Mutating an antibody against an RHS repeat protein

The starting design is an antibody Fv modelled on an RHS repeat domain-containing protein from Gallibacterium anatis, possibly just one domain of it. Every structure and every effect on binding here comes from a prediction model's assessment, and none is measured.

Target sequence: MKRTFADGSTVKMERNSLGQLLSQTDSAGRTTAYRYNELGQITQISIGEQKQLFEYNDKGYLITQIDA

Starting design: VH: EVQLVESGGGLVQPGGSLRLSCAASGFPLYLYEMSWVRQAPGKGLEWVSVIYLGGITDYADSVKGRFTISRHNSKNTLYLQMNSLRAEDTAVYYCARNPLQYDVWGQGTTVTVSS VL: DIVMTQSPSFLSASVGDRVTITCRASQGIDSKLAWYQQKPGKAPKLLIYAASSLHSGVPSRFSGSGSGTEFTLTISSLQPEDFATYYCQQFYGEPPWTFGQGTKLEIK

Backbone model:
């Protein structure tokens, strides 16, 4: 799905059937990807080789964020 | 637990400005798409603005150029700056979280634009 | 913009009734539709997402169906706490993500 904003910039967005964003690709072709747990919380954000990991406790609070 | 609380509504004259705040607790705001949705008195719901993951923004045509959505990640707070207000902007304004359509809403804050 | 039309706009029903509310989109939206319940003075509450998926904590008497342009919300046995206004919303593609005009469900 492509978004074009008033300033002419564009972003391509891919979503799953639940509406969760799976990826964004900017006009330069750089893609950010997202992964989710069963509760719909983001567990990973990736840009190229770079990853951020996210962990949650049983109550749903963010307890860990790791830049890899 | 997971909660959104709006504030900053009030009575303002046409042409005036107002900034709404939406404080989030129980989740990190920057990991979610966030929207403002409004409801004029006795009317239905109207989408106003979104801030996407990564910070890109979009607006309804009726508010484009007058309203600005933003967030402050360390304060875990979403904002709506409303300029050049008109009578038709009179509404209850809600912030809403969008991981699976709007699953969490605030209680709303009322904006009244009147001479 | 995608226009969402709900029918009926107003419904009077008795506790225990089966009620059905329809939402029609002006173009195909796949299953990208949510249903909300709103009581006076309160924020909307999500009932159904992705046309047919029941949101956590919502009673099983609520169900959603449909795809494309025609969608329904069904309450299998109406309870006193179900008297409210109901809205559908599409989230297909680019905003604006529009709502139906609402269906007010009142006790007979």
């Amino acid at each position: 799905m492509k978004r074009t904003f008033a300033d002419g910039s564009t972003v391509k967005m891919e979503r799953n059937s639940l509406g969760q964003l799976l990826s964004q690709t900017d006009s330069a072709g750089r893609t950010t990807a997202y992964r989710y747990n069963e509760l719909g919380q983001i567990t990973q954000i990736s840009i190229g080789e770079q990853k951020q990991l996210f962990e949650y406790n049983d109550k749903g609070y963010l307890i860990t964020q790791i830049d890899a | 637990e997971v909660q959104l609380v709006e504030s900053g509504g009030g009575l303002v004259q046409p042409g005036g400005s107002l900034r709404l705040s939406c404080a989030a607790s129980g989740f990190p705001l920057y990991l979610y798409e966030m929207s403002w949705v409004r409801q004029a008195p006795g009317k239905g719901l109207e989408w106003v603005s979104v801030i996407y993951l990564g910070g890109i923004t979009d607006y309804a045509d009726s508010v484009k150029g007058r309203f600005t959505i933003s967030r402050h990640n360390s304060k875990n707070t979403l904002y709506l700056q409303m300029n050049s207000l008109r009578a038709e902007d009179t509404a209850v304004y809600y912030c809403a979280r969008n991981p699976l359509q709007y699953d969490v809403w605030g209680q709303g804050t009322t904006v009244t634009v009147s001479s | 913009d995608i226009v969402m039309t709900q029918s009926p706009s107003f419904l009077s029903a008795s506790v225990g009734d089966r009620v059905t509310i329809t939402c029609r989109a002006s173009q195909g939206i796949d299953s990208k539709l949510a249903w909300y319940q709103q009581k006076p003075g309160k924020a909307p509450k999500l009932l159904i997402y992705a046309a047919s998926s029941l949101h956590s904590g919502v009673p099983s008497r609520f169900s959603g169906s449909g795809s494309g342009t025609e969608f329904t919300l069904t309450i299998s046995s109406l309870q006193p706490e179900d008297f409210a206004t109901y809205y559908c919303q599409q989230f297909y593609g680019e905003p604006p993500w529009t709502f139906g005009q609402g269906t007010k469900l009142e006790i007979k």

Residues are numbered sequentially along each chain, not by an antibody scheme. The heavy chain makes the initial contacts, mostly with the target's strands. In CDR-H1, P28 rests on target L62, Y30 hydrogen-bonds to Q65, L31 lies against F54, and E33 forms a salt bridge with R15. In CDR-H2, Y52 meets target M13, L53 sits against Y34 and I42, I56 covers F5 and V11, and D58 pairs with R3. CDR-H3 reaches a target loop, where L100 touches L18 and Q20, and Q101 hydrogen-bonds to the backbone of L18.

Each round tests a mutation on the working design, the best one so far.

Q: What does heavy-chain L31V do to predicted binding?

A: It impairs it. Leucine in this CDR-H1 position lies against target F54, whereas the valine variant cannot be placed on the target with confidence. Valine is shorter and branches nearer the backbone, so it may fall short of the aromatic ring. L31 stays.

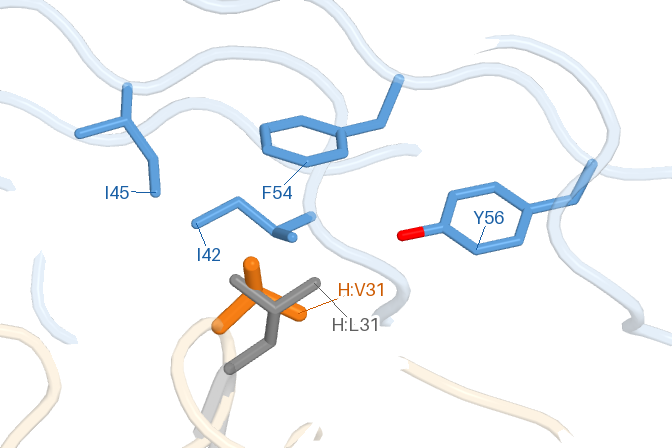
Heavy-chain L31V near target I42, I45, F54 and Y56, with the old side chain in gray, the new one in orange and target residues in blue. Each close-up shows one of several predicted models, with close polar atoms joined by dashes; the text counts only contacts that most of the models share.

Q: Does heavy-chain I56Y weaken or strengthen the modelled association?

A: It strengthens it. Tyrosine keeps isoleucine's contacts with target F5 and V11 and extends to Q24. A broad ring with a polar tip plausibly suits a strand surface where a hydrophobic patch borders a glutamine. I56Y joins the working design.

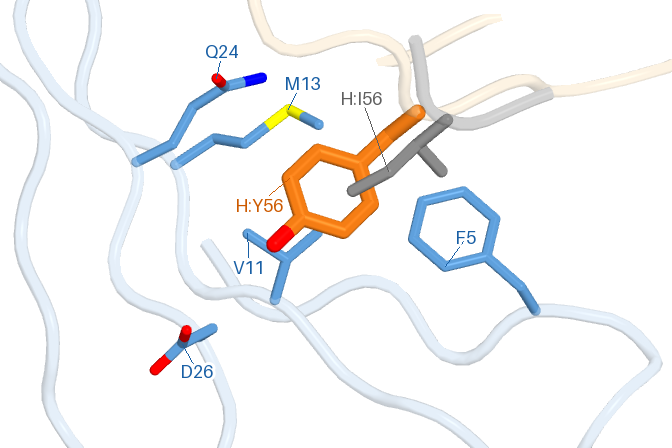
Heavy-chain I56Y beside target F5, V11, M13, Q24 and D26.

Q: Should I expect heavy-chain Y52F to boost binding?

A: No, expect a decline. Tyrosine touches target F5 and M13 in the working design, while phenylalanine touches R3 and M13. Nearby, heavy-chain L53 loses target Y36, and the heavy-chain G54 backbone loses its hydrogen bonds to Q24 and Y34. Only a hydroxyl has gone, so it may help seat CDR-H2, although it has no evident hydrogen-bond partner on the target. Y52 stays.

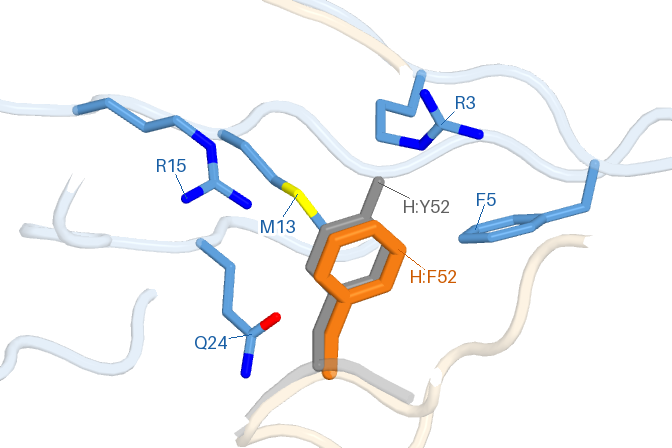
Heavy-chain Y52F among target R3, F5, M13, R15 and Q24.

Q: Would heavy-chain Y102R bind any differently from the working design?

A: Yes, more strongly, the model predicts. This CDR-H3 tyrosine has no lasting contact with the target, but arginine lies against L39 in a target loop. No salt bridge appears, so its long, flexible stem may matter more than its charge.

The rest of the heavy chain also adjusts. The L53 backbone gains a hydrogen bond to target Q24, Y56 reaches M13, and L100 reaches G19. Meanwhile, G54 gives up its backbone bonds to target Q24 and Y34, and P99 its bond to Q20. The benefit may lie partly in this resettling. Y102R is carried forward.

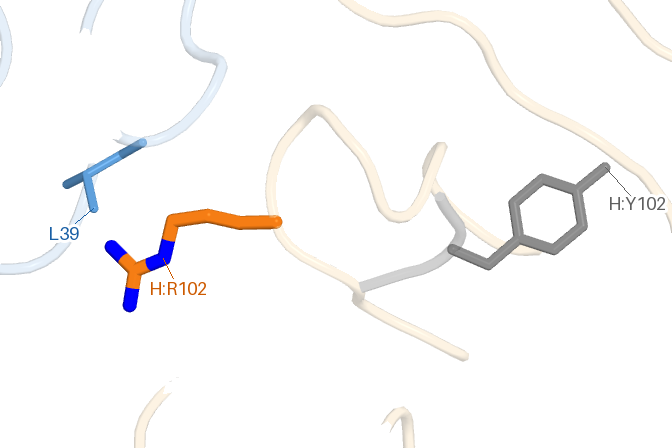
Heavy-chain Y102R beside target L39, with the old binder laid onto the new pose.

Q: Is heavy-chain D58E a gain-of-affinity mutation?

A: No, it sharply reduces predicted affinity. Both acids form a salt bridge with target R3 and touch F5, but the heavy-chain L53 backbone loses its bond to target Q24. The extra methylene may push CDR-H2 out of place, though the contacts hardly account for so large a drop. D58 stays.

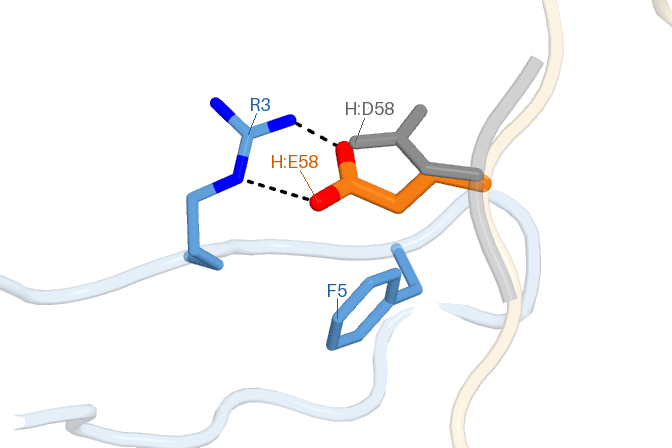
Heavy-chain D58E next to target R3 and F5.

Q: Does heavy-chain Y52S make a better, worse or equivalent binder?

A: A worse one, by prediction. Tyrosine lies against target F5 and M13. With serine, the antibody adopts another pose, in which position 52 hydrogen-bonds to the backbone of target K59 and touches G60 and Y61. These new contacts reflect relocation, and suggest that a small hydroxyl side chain cannot hold the original site. The mutation is dropped.

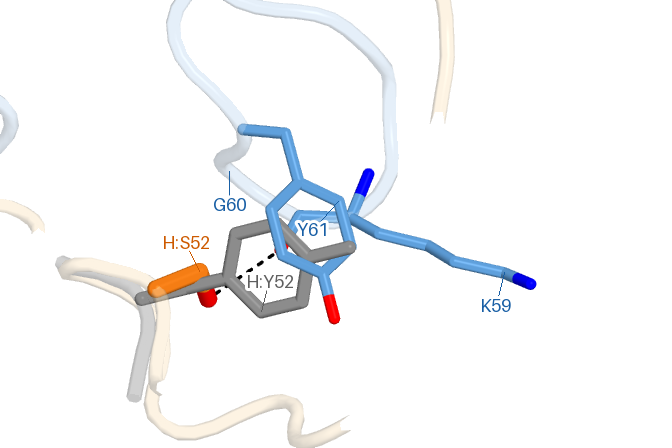
Heavy-chain Y52S with target K59, G60 and Y61, the old binder laid onto the new pose.

Q: How does heavy-chain L53N affect computed binding?

A: It impairs it severely. Leucine nestles against target L21 and Y34 while its backbone bonds to Q24. With asparagine, the model finds no reliable placement. The side chains are similar in size, so the likely problem is putting a polar amide on a hydrophobic surface. L53 stays.

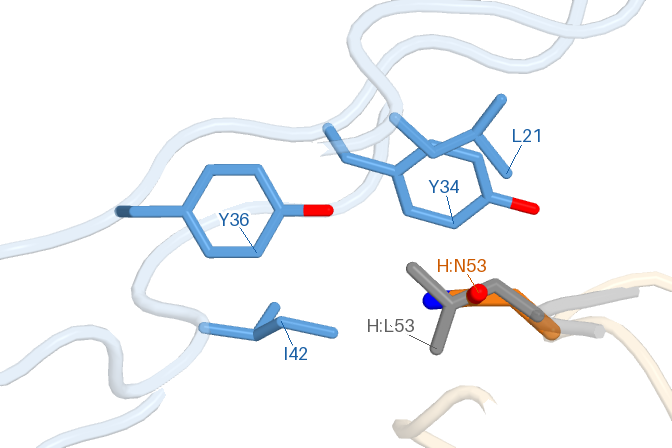
Heavy-chain L53N facing target L21, Y34, Y36 and I42.

Q: Does light-chain F91Y weaken or strengthen the predicted association?

A: It strengthens it. Phenylalanine at this CDR-L3 position makes no persistent target contact, and tyrosine only grazes L18. Elsewhere, light-chain K32 gains contact with target G19, heavy-chain G54 regains its backbone bond to Y34, and heavy-chain P28 leaves L62. With so little direct contact, the benefit is probably indirect. F91Y enters the working design.

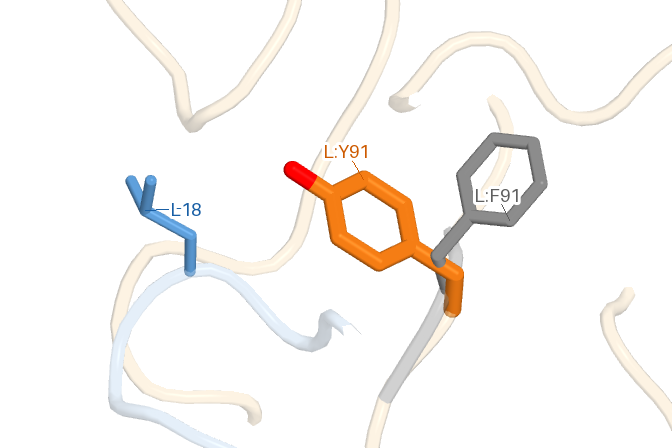
Light-chain F91Y near target L18.

Q: Should I expect a boost in binding from heavy-chain Y52H?

A: No, a decline is predicted. Histidine keeps tyrosine's contact with target M13 and adds a hydrogen bond to R15. Light-chain E94 also gains a salt bridge with target R3, and light-chain W97 meets R15. However, heavy-chain L53 loses target Y36, and heavy-chain G54 and Q101 lose their hydrogen bonds to Y34 and the G40 backbone. The smaller ring seems to gain local interactions at the expense of the wider fit. Y52 stays.

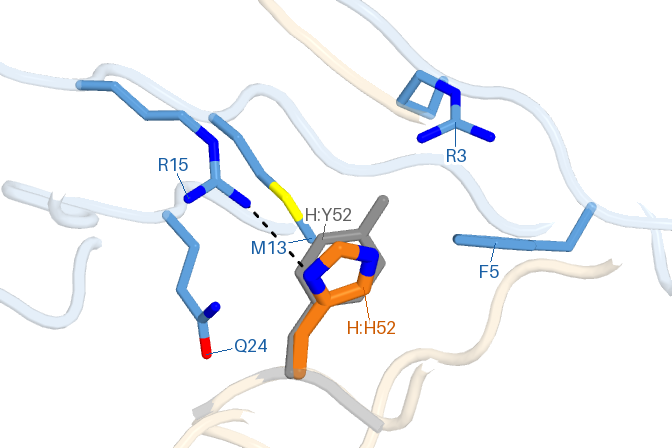
Heavy-chain Y52H among target R3, F5, M13, R15 and Q24.

Q: Would heavy-chain M34I change how well the working design binds?

A: No, predicted binding is essentially the same. Neither side chain at this CDR-H1 position engages the target, though heavy-chain P28 regains target L62. The position usually points into the antibody's core, where one hydrophobic residue can plausibly replace another. M34 is retained.

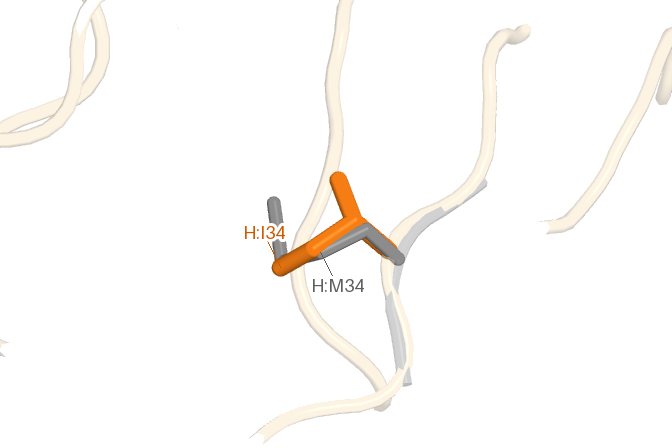
Heavy-chain M34I, with no target residue close enough to be drawn.

Q: Is heavy-chain L100R a gain-of-affinity mutation?

A: No, computed affinity falls steeply. Leucine rests against target G19 and Q20. Arginine still touches G19 and hydrogen-bonds to its backbone, but brings a positive charge close to target R15. Heavy-chain R102 gains a bond to the backbone of target L39, while heavy-chain L53 loses Q24 and Y36, and G54 loses Y34. Repulsion from R15 probably outweighs the new bonds. L100 stays.

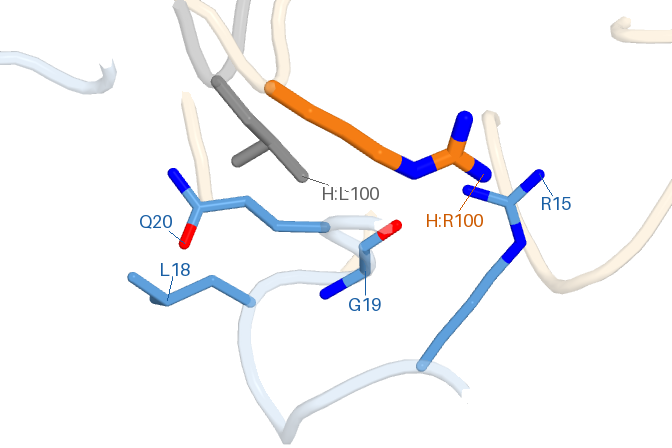
Heavy-chain L100R near target R15, L18, G19 and Q20.

Q: Is the light-chain E94W variant a better, worse or equivalent binder?

A: It is predicted to be worse. This CDR-L3 glutamate touches target M1, R3 and M13 and forms a salt bridge with R15. Tryptophan covers M1, K2, R3 and M13 but cannot supply the bridge. Heavy-chain P28 regains target L62, yet heavy-chain K64 comes near the like-charged R3, and heavy-chain L53 and G54 lose their links to Q24, Y36 and Y34. On this arginine-bearing patch, negative charge appears more useful than bulk. E94 stays.

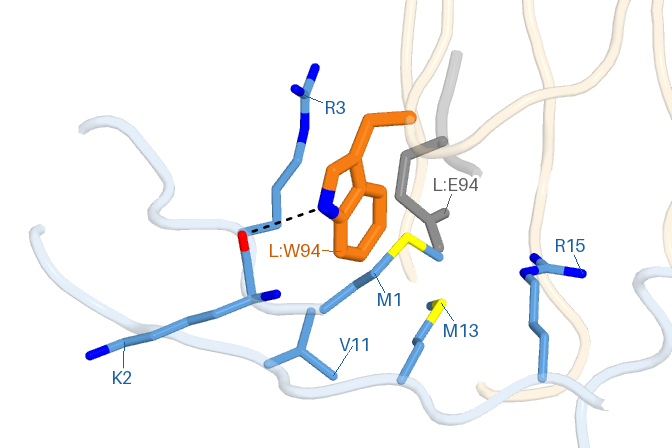
Light-chain E94W beside target M1, K2, R3, V11, M13 and R15.

Q: What does heavy-chain Y52L do to modelled binding?

A: It greatly impairs it. Leucine touches target M13 just as tyrosine does, but heavy-chain L53 loses target Y36, and heavy-chain G54 and Q101 lose their bonds to Y34 and the G40 backbone. Since phenylalanine, serine and histidine also fall short, the site seems to need the whole tyrosine, both ring and hydroxyl, to position its neighbours. The mutation is discarded.

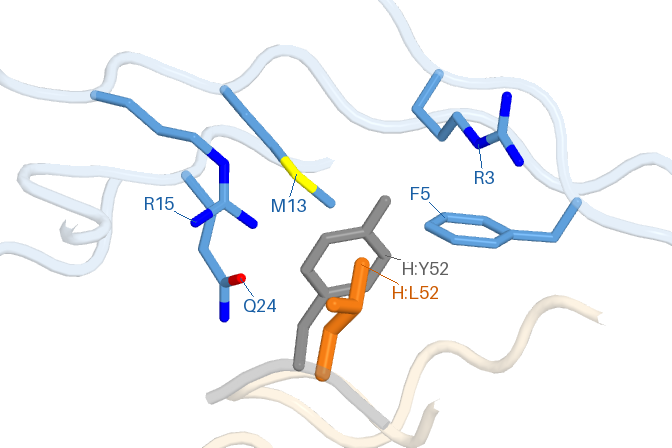
Heavy-chain Y52L among target R3, F5, M13, R15 and Q24.

Q: Does light-chain Y91M weaken or strengthen the association?

A: It does neither in the prediction. Tyrosine's faint contact with target L18 disappears, and heavy-chain L100 picks up L18 instead. Methionine's comparable showing suggests that the earlier gain over phenylalanine does not require a ring or a hydroxyl, and the contacts leave its cause unclear. Y91 is retained.

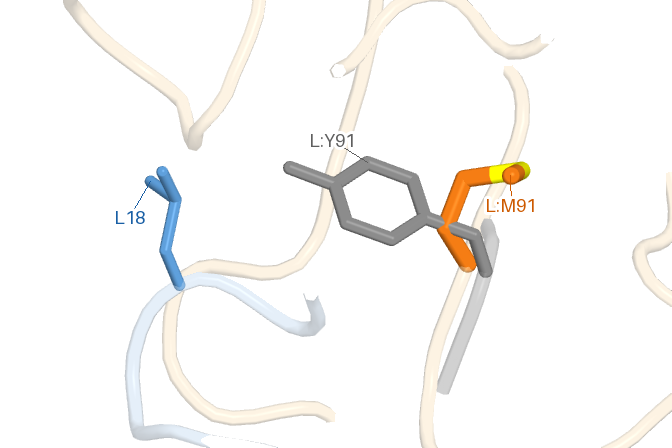
Light-chain Y91M near target L18.

Q: Should I expect heavy-chain E33Q to boost binding?

A: No, expect a large decline. Glutamate forms a salt bridge with target R15, while glutamine holds no lasting target contact. The two have nearly the same shape, which points to the negative charge as the important feature. E33 stays.

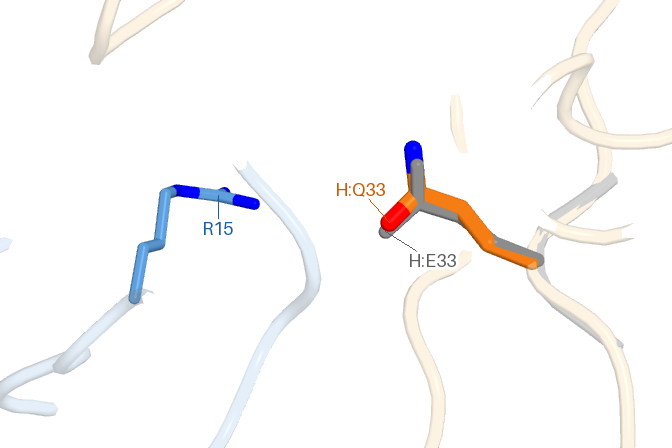
Heavy-chain E33Q next to target R15.

Q: Would heavy-chain G54H bind any differently from the working design?

A: Yes, it is predicted to bind more weakly. Glycine's backbone hydrogen bond to target Y34 gives way to histidine contacts with F5, M13 and Q24. Heavy-chain Y52 gains target F5 and light-chain Y91 gains G19, but heavy-chain L53 loses Q24 and Y36, and heavy-chain Y56 loses Q24. The added ring may crowd a turn that fits closely with glycine. G54 stays.

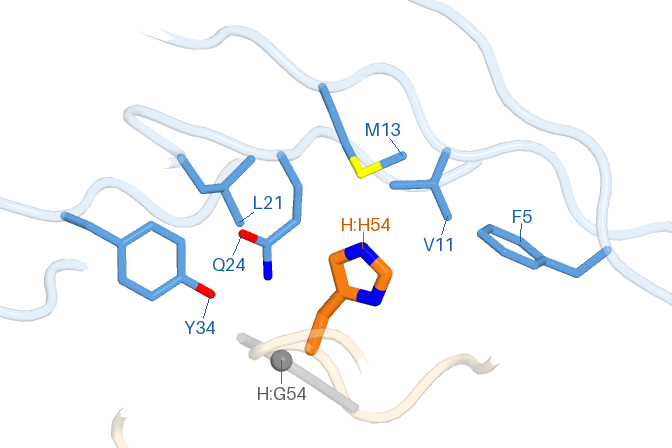
Heavy-chain G54H among target F5, V11, M13, L21, Q24 and Y34.

The best design overall carries heavy-chain I56Y/Y102R and light-chain F91Y. It is predicted to bind far better than the starting design, with moderate confidence in the modelled interface.

Final design: VH: EVQLVESGGGLVQPGGSLRLSCAASGFPLYLYEMSWVRQAPGKGLEWVSVIYLGGYTDYADSVKGRFTISRHNSKNTLYLQMNSLRAEDTAVYYCARNPLQRDVWGQGTTVTVSS VL: DIVMTQSPSFLSASVGDRVTITCRASQGIDSKLAWYQQKPGKAPKLLIYAASSLHSGVPSRFSGSGSGTEFTLTISSLQPEDFATYYCQQYYGEPPWTFGQGTKLEIK

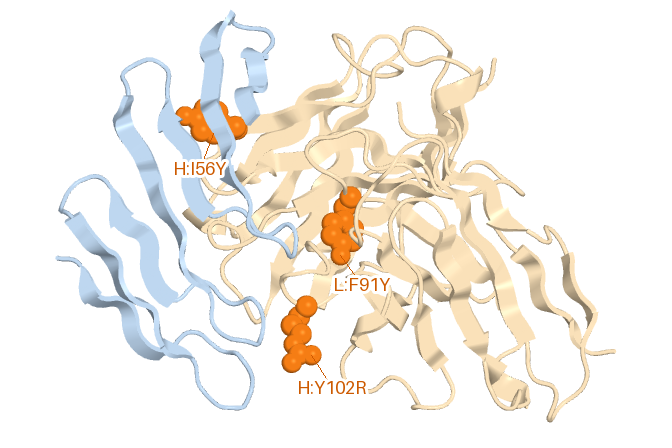
The whole final complex, with the target in pale blue, the binder in pale orange and side chains that differ from the start as orange spheres.

For this target, the predictions favor a close hydrophobic and aromatic fit across the strands. On the heavy chain, that means leucine at 31 against target I42 and F54, leucine at 53 against L21, Y34, Y36 and I42, tyrosine at 52 against M13, and tyrosine at 56 over F5, V11, M13 and Q24. Glycine at 54 appears to let the backbone approach target Y34.

They also favor acids facing the target's arginines: heavy-chain E33 and light-chain E94 for R15, and the short heavy-chain D58 for R3. At the target's loops, they prefer heavy-chain L100 beside G19 and Q20, and R102 beside L39. Light-chain 91 does about equally well with tyrosine or methionine, and heavy-chain 34 with methionine or isoleucine.

The predictions argue against adding positive charge or removing an acid near target R15. On the heavy chain, they disfavor shortening L31, making L53 polar, lengthening D58, adding bulk at G54 or replacing Y52. A new local contact is a poor guide by itself, since several variants gain one while the surrounding fit and predicted binding both decline.